Student: The target is an acetyltransferase from Brachyspira: MTIYETKNRDDELIDKLYIIWEKSVRATHLFLKEDDIINISKYVKKYLIEIKHLIIAEMENNIVGFMGIENKKLEMLFLDPEVIGNGIGRKLIQYAAYNYNIEEVSVNEQNTNAYNFYKHIGFEDYKRDEYDELGNNFPIIYMKLKNL

The starting minibinder is: LRFTIEEIVERRAEFVAARVEDPEERERLFRALKAAIRDAALTREELEEVARRHRPGLDIEGEDFDRYAAVLREAVHSVFRYLMRELGGEAQQ

Predicted starting complex, target first:
């Protein structure tokens, strides 16, 4: 397995990463409507072009996941659902911690699977907002990575 | 996803615009925020287009434009973070 920061974001690469994103969200959000996917796709594609650091995981010459980092913050993490459970997400984060000194991730308090995933990697809570970006009472936990 | 995209657009725009006390300024900002969020407007060119439509007469070379654009850009980034957190695949690791 190979993990690297891409220096070249041509249309072919962006299309491949978008496909990973789409496969991931369809596998994990079964009731997501087609209109929602279409509307979210412009956000995904714009940030795939513009995010400061774009980290790619490949297996056997196939892209299986990616991570986006900006301002020492993990902003995007998506894996091909066919490789879930192989520790690729952990390896991506370890690569980023070593090379970009990432400090922060945020998770919904109600998303205990994501919280436990980051906790297991070594993140610890440091801040909690009671309200999310929309002003709703869906609390957000902010976590910092301890020294590896 | 808890809300439709249009609901996310409206809720974020309302949340940001509610800080403005003047009702006419609030409504104008609300419409600009919805436009910027709906289009994921982040580049200077994209934000100038929002300003031309929703704040005609604003000097795009002035500090007022820079502050206006920063408000719009931050709202767009916040929706991005919201969406990537809601849809992130790390919980399936």
């Amino acid at each position: 397995m190979t993990i690297y920061e891409t220096k070249n974001r041509d249309d072919e690469l962006i299309d491949k990463l978008y496909i990973i994103w789409e496969k991931s969200v369809r596998a994990t959000h079964l009731f997501l409507k087609e209109d929602d996917i279409i509307n979210i796709s412009k956000y995904v594609k714009k940030y795939l072009i513009e995010i400061k650091h774009l980290i790619i995981a490949e297996m056997e010459n196939n892209i299986v996941g990616f991570m986006g980092i900006e301002n020492k913050k993990l902003e995007m993490l998506f894996l091909d659902p066919e490789v879930i459970g192989n520790g690729i997400g952990r390896k991506l984060i370890q690569y980023a911690a070593y090379n970009y000194n990432i400090e922060e991730v945020s998770v919904n308090e109600q998303n205990t699977n994501a919280y436990n995933f980051y906790k297991h990697i070594g993140f610890e809570d440091y801040k909690r907002d009671e309200y999310d970006e929309l002003g709703n009472n869906f609390p957000i936990i902010y976590m910092k990575l301890k020294n590896l | 996803l808890r809300f439709t995209i249009e609901e996310i657009v409206e809720r974020r725009a309302e949340f940001v615009a509610a800080r403005v006390e003047d009702p006419e300024e609030r409504e104008r900002l609300f419409r600009a925020l919805k436009a910027a969020i709906r289009d994921a407007a982040l580049t200077r060119e994209e934000l100038e287009e929002v300003a031309r439509r929703h704040r005609p007469g604003l000097d795009i070379e002035g500090e007022d434009f820079d502050r206006y654009a920063a408000v719009l850009r931050e709202a767009v980034h916040s929706v991005f973070r919201y969406l990537m957190r809601e849809l992130g695949g790390e919980a399936q690791q």

All structures and effects on binding here are computed, not measured.

Is the F80H/E86Q variant predicted to bind worse than the start?

Tutor: No, it is about equivalent. Histidine at binder position 80 still rests against target Y43 and Y47, though it loses M76. Binder Q86 keeps the hydrogen bonds to target H29 and N108, so a negative charge seems unnecessary there. We keep the start.

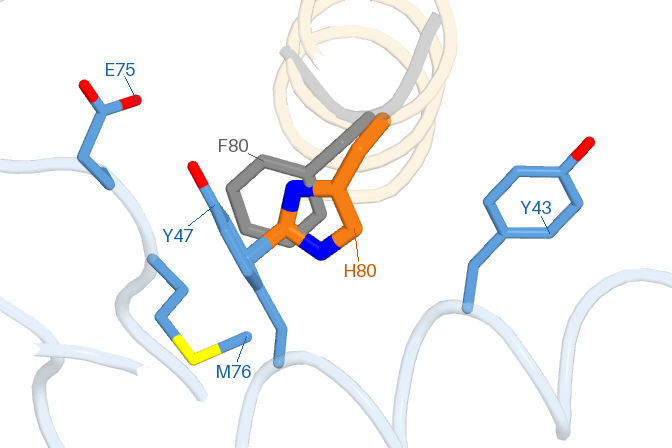
F80H near target Y43, Y47 and M76, with the old side chain gray, the new one orange and target residues blue. Each close-up shows one of several predicted models, with close polar atoms joined by dashes; a bond that most other predictions lack is treated as absent in the text.

Student: F15L/F80D would impair recognition of the target. True?

Tutor: Not true; predicted recognition stays steady. Binder L15 keeps target L134 but loses G135, while binder D80 retains only target Y47. Even this drastic change suggests that position 80 can do without a ring. The start remains our reference.

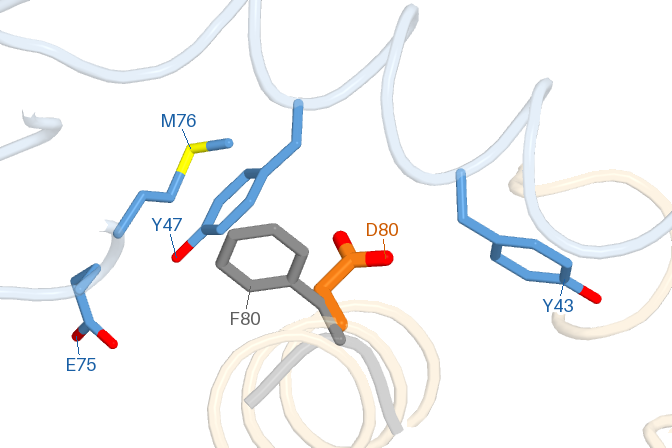
F80D beside target Y43, Y47 and M76.

Student: Tighter or looser predicted binding after L87R/Q92A?

Tutor: Neither, really. Binder position 87 trades target V25, H29 and I40 for L30, and position 92 moves from target T28 to A114 and F117. The new contacts may offset the old ones. Neither mutation is kept.

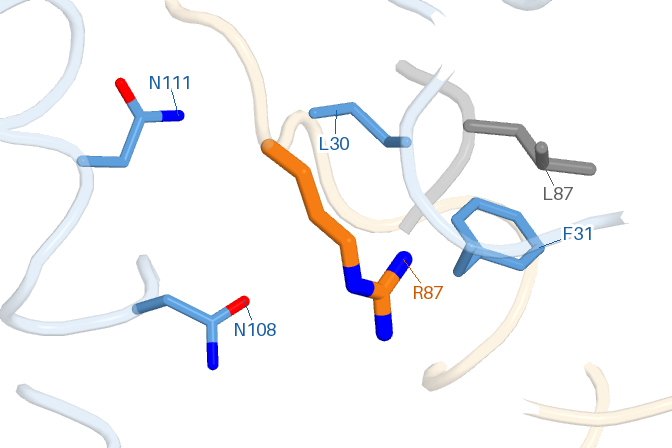
L87R near target L30, F31, N108 and N111, with the old binder overlaid on the new pose.

Student: Is binding gained or reduced with E46W/V76F?

Tutor: Reduced, in the prediction, so both are dropped. Binder E46 forms a salt bridge with target K46, whereas tryptophan finds no stable partner. Binder F76 adds target Y47 to Y43, but nearby binder V79 loses its contact with Y43. The missing charge pair or the added bulk could be responsible.

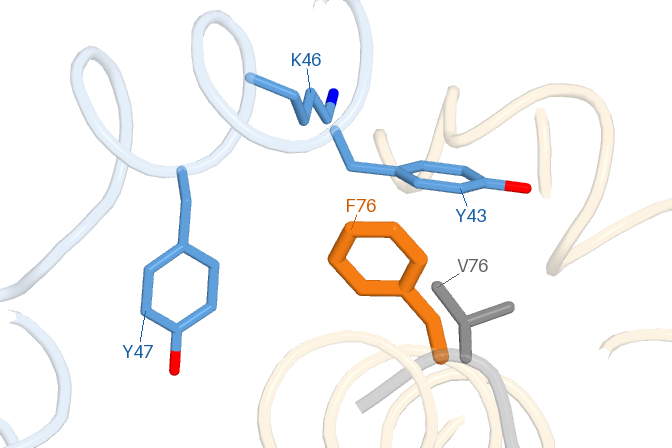
V76F beside target Y43, K46 and Y47.

Student: Does L83G/R85M make this binder stickier?

Tutor: No, it is predicted to be far less sticky. In the start, binder L83 lies against target I40 and Y43, while binder R85 contacts target S106, V107 and I140, hydrogen-bonds to N108 and pairs with E133. The variant cannot be placed reliably on the target. Glycine removes a hydrophobic side chain and can destabilize a helix, and methionine cannot form a salt bridge; either may matter. We stay with the start.

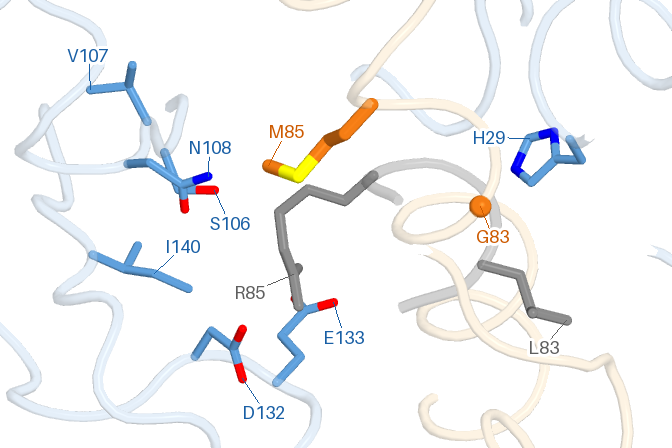
L83G/R85M with target residues including S106, V107, N108, E133 and I140.

Student: Does R11M compromise binding relative to the start?

Tutor: No, it is a predicted improvement and becomes the best design so far. In the binder's first helix, methionine keeps arginine's contact with target L134 but gives up the hydrogen bond to N136. An uncharged, oily side chain plausibly suits that leucine better. Contacts also shift elsewhere, with binder I5 reaching target Y43 and binder M84 reaching target Y47.

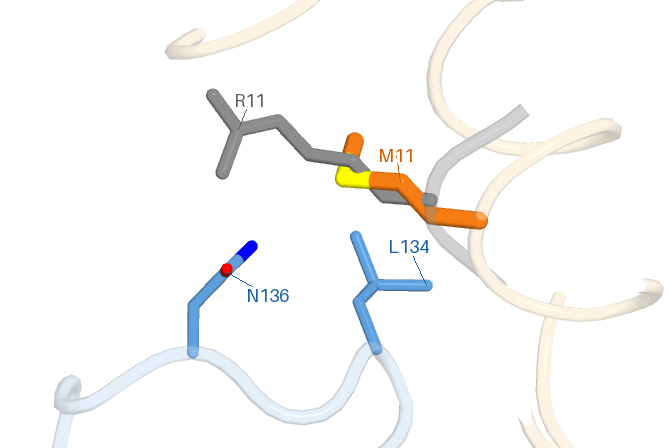
R11M beside target L134 and N136.

Student: Is the H77F/E90G variant worse at binding than the best design so far?

Tutor: No, it is predicted to be better, and both mutations carry forward. In the binder's fourth helix, H77 only grazes target Y47, whereas phenylalanine settles against that ring. In the binder's tail, G90 largely lets go of target T28, and binder Q92 gains target L77 and F117. Aromatic packing or a more flexible tail could explain the gain.

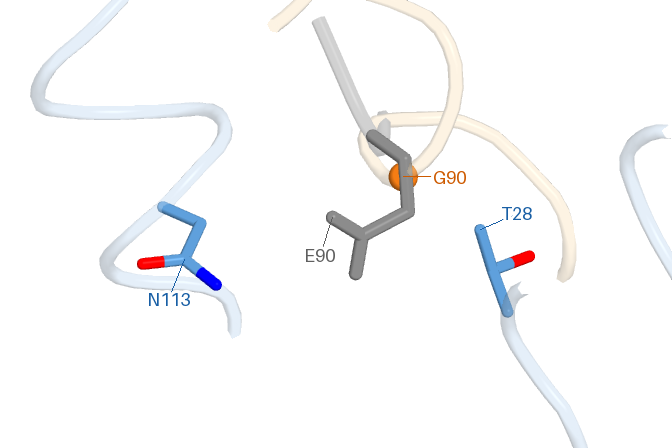
E90G near target T28 and N113.

Student: Would R12M impair recognition?

Tutor: No, predicted recognition holds steady. Binder R12 hydrogen-bonds to the backbone of target E133; methionine instead leans on E133 and L134, perhaps an even exchange. R12 stays.

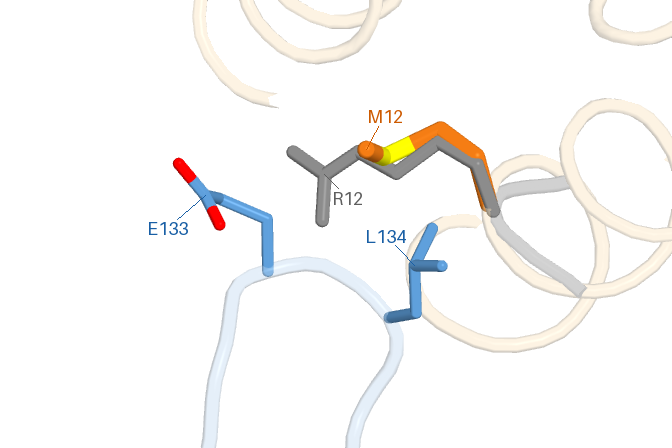
R12M beside target E133 and L134.

Student: Is binding expected to be tighter or looser after R2K?

Tutor: Neither. Lysine keeps the contact with target F138 but loses the hydrogen bond to Q110, which apparently contributes little. The binder keeps R2.

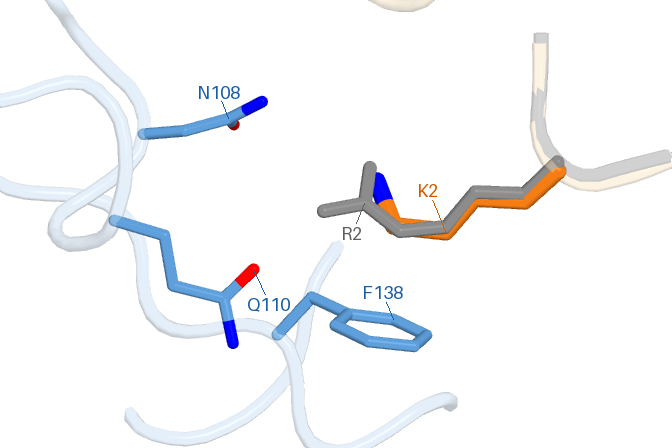
R2K near target N108, Q110 and F138.

Student: Is predicted binding gained or reduced with L42V/R81K?

Tutor: Gained, and this becomes the best design so far. In a binder loop, V42 keeps target E50 but leaves K46. Binder K81 preserves the salt bridge to target E75 without arginine's close approach to the positive target K73. Less repulsion is a plausible reason, although binder F77 also gains target E50, and neither mutation is tested alone.

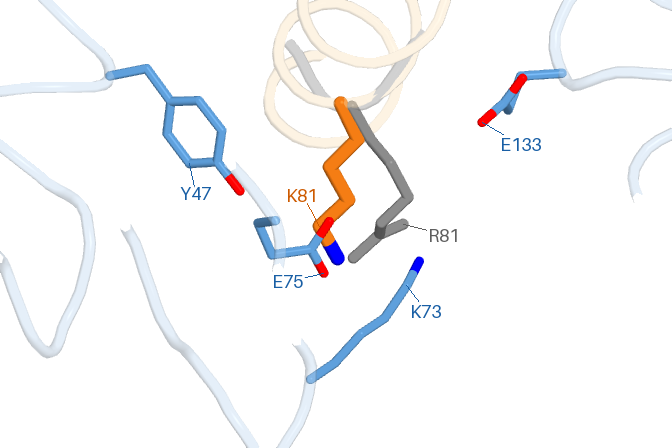
R81K among target Y47, K73, E75 and E133.

Student: Does F15G/A91V make the binder stickier?

Tutor: No, about equally sticky in the model. Binder position 15 loses target E133, L134 and G135, and position 91 loses target F117 and Y118. The contacts do not explain why this costs so little. Neither mutation is kept.

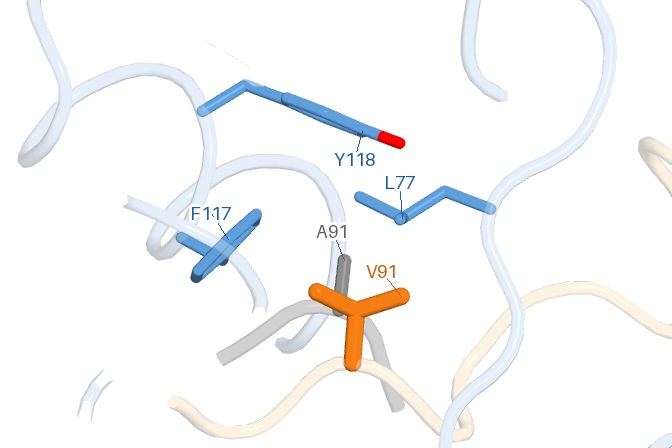
A91V near target L77, F117 and Y118.

Student: Does F3L compromise binding?

Tutor: No, it is predicted to match the best design so far. Binder F3 sits against target L134 and F138, while leucine merely brushes L134 and N136. The ring seems dispensable, but with no gain, F3 stays.

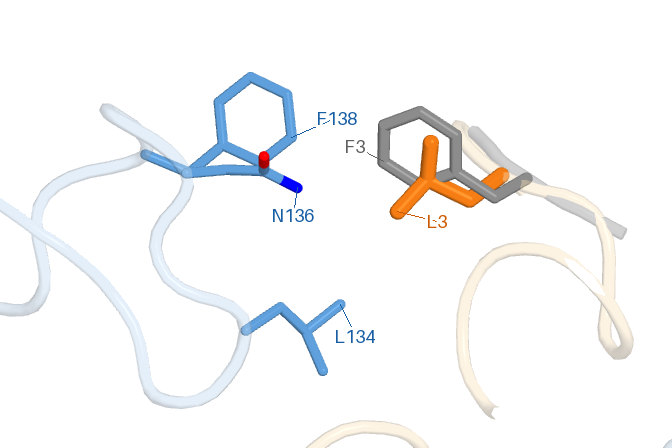
F3L near target L134, N136 and F138.

Student: Is the Y82W/E86T variant a worse binder?

Tutor: No, it is computed to be equivalent. Binder W82 keeps target E133 and L134 and adds a hydrogen bond to D132. Binder T86 keeps its backbone bond to target H29 but loses the bond to N108. Gain and loss may cancel, and neither mutation carries forward.

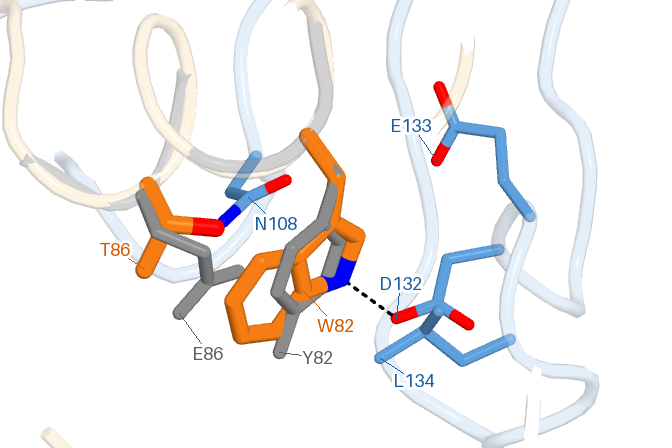
Y82W/E86T with target N108, D132, E133 and L134.

Student: R2H/A91L would impair recognition. True?

Tutor: Not true; modelled recognition is unchanged. Binder H2 keeps target F138 but loses Q110. Binder L91 extends beyond target F117 and Y118 to L77 and L79, yet this wider hydrophobic contact brings no net benefit. Both are set aside.

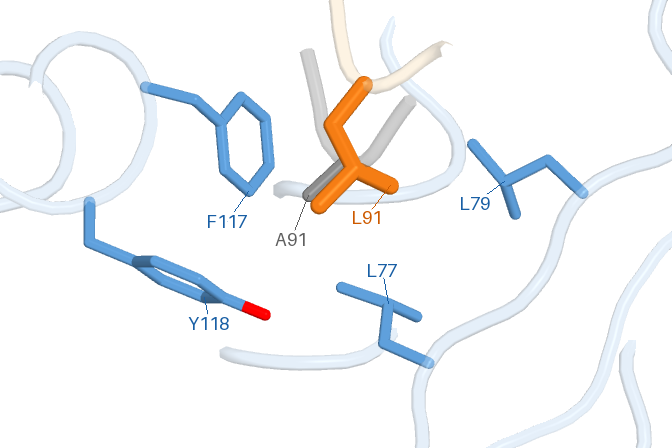
A91L among target L77, L79, F117 and Y118.

Student: Tighter or looser after R85Y/G89V?

Tutor: Looser, by prediction, so neither is kept. Tyrosine at binder position 85 hydrogen-bonds to target K73 and E75 and still touches E133, but loses arginine's salt bridge and its contacts with V107, N108 and I140. Binder V89 reaches target L77, though it may restrict the tail. Losing arginine's network is a plausible cause, but this step does not isolate it.

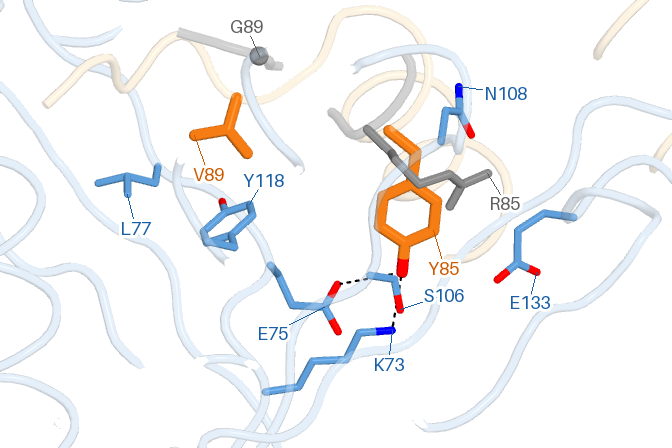
R85Y/G89V with target residues including K73, E75, L77, N108 and E133.

Student: Is binding gained or reduced with L1S/Q93D?

Tutor: Neither; predicted binding is unchanged. Binder S1 largely gives up leucine's contacts with target D36 and I40. Binder D93, replacing a loosely placed glutamine, forms backbone hydrogen bonds with target G85, N86 and G87 and touches F117. The chain ends seem tolerant, and neither mutation is kept.

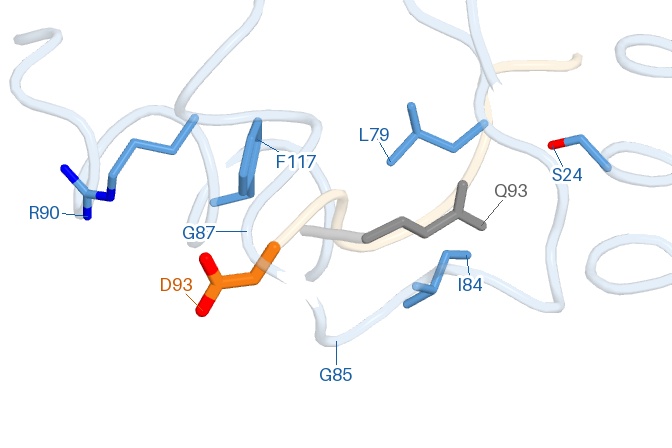
Q93D near target I84, G85, G87 and F117.

Student: Which design is best overall?

Tutor: The one carrying R11M/L42V/H77F/R81K/E90G, predicted to bind far better than the start, with a confidently modelled interface: LRFTIEEIVEMRAEFVAARVEDPEERERLFRALKAAIRDAAVTREELEEVARRHRPGLDIEGEDFDRYAAVLREAVFSVFKYLMRELGGGAQQ

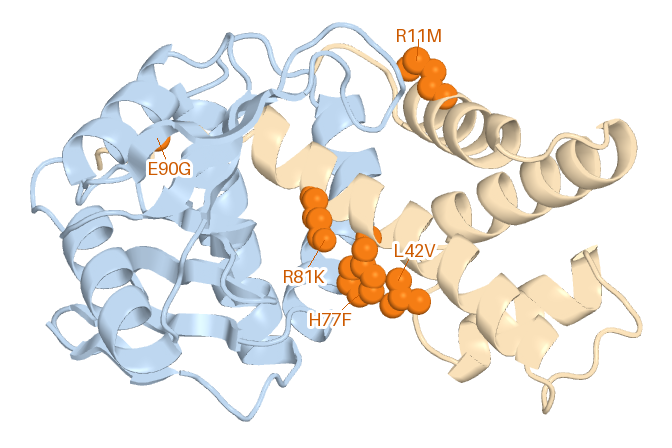
The final complex, with the target pale blue, the binder pale orange and side chains that differ from the start as orange spheres.

Student: What does this target want from a binder?

Tutor: The predictions favor a fourth helix that combines hydrophobic packing with well-placed positive charges. Binder F77, L83 and M84 cover the target surface around I40, Y43, Y47 and M76. Binder K81 pairs with target E75 while avoiding K73, and binder R85 links target N108 and E133. Outside that helix, they favor methionine at binder position 11 against target L134, and an acidic residue at 46 opposite target K46. Of the retained mutations, only R11M is supported on its own; F77 comes with G90, and K81 with V42.

Binder positions 2, 3, 12, 15, 80, 86 and 91 tolerate the substitutions tried, and extra contacts alone do not ensure a gain. The predictions argue against replacing R85, stripping L83 to glycine, putting valine at 89, or adding bulky rings at 46 and 76, although each warning rests on paired mutations.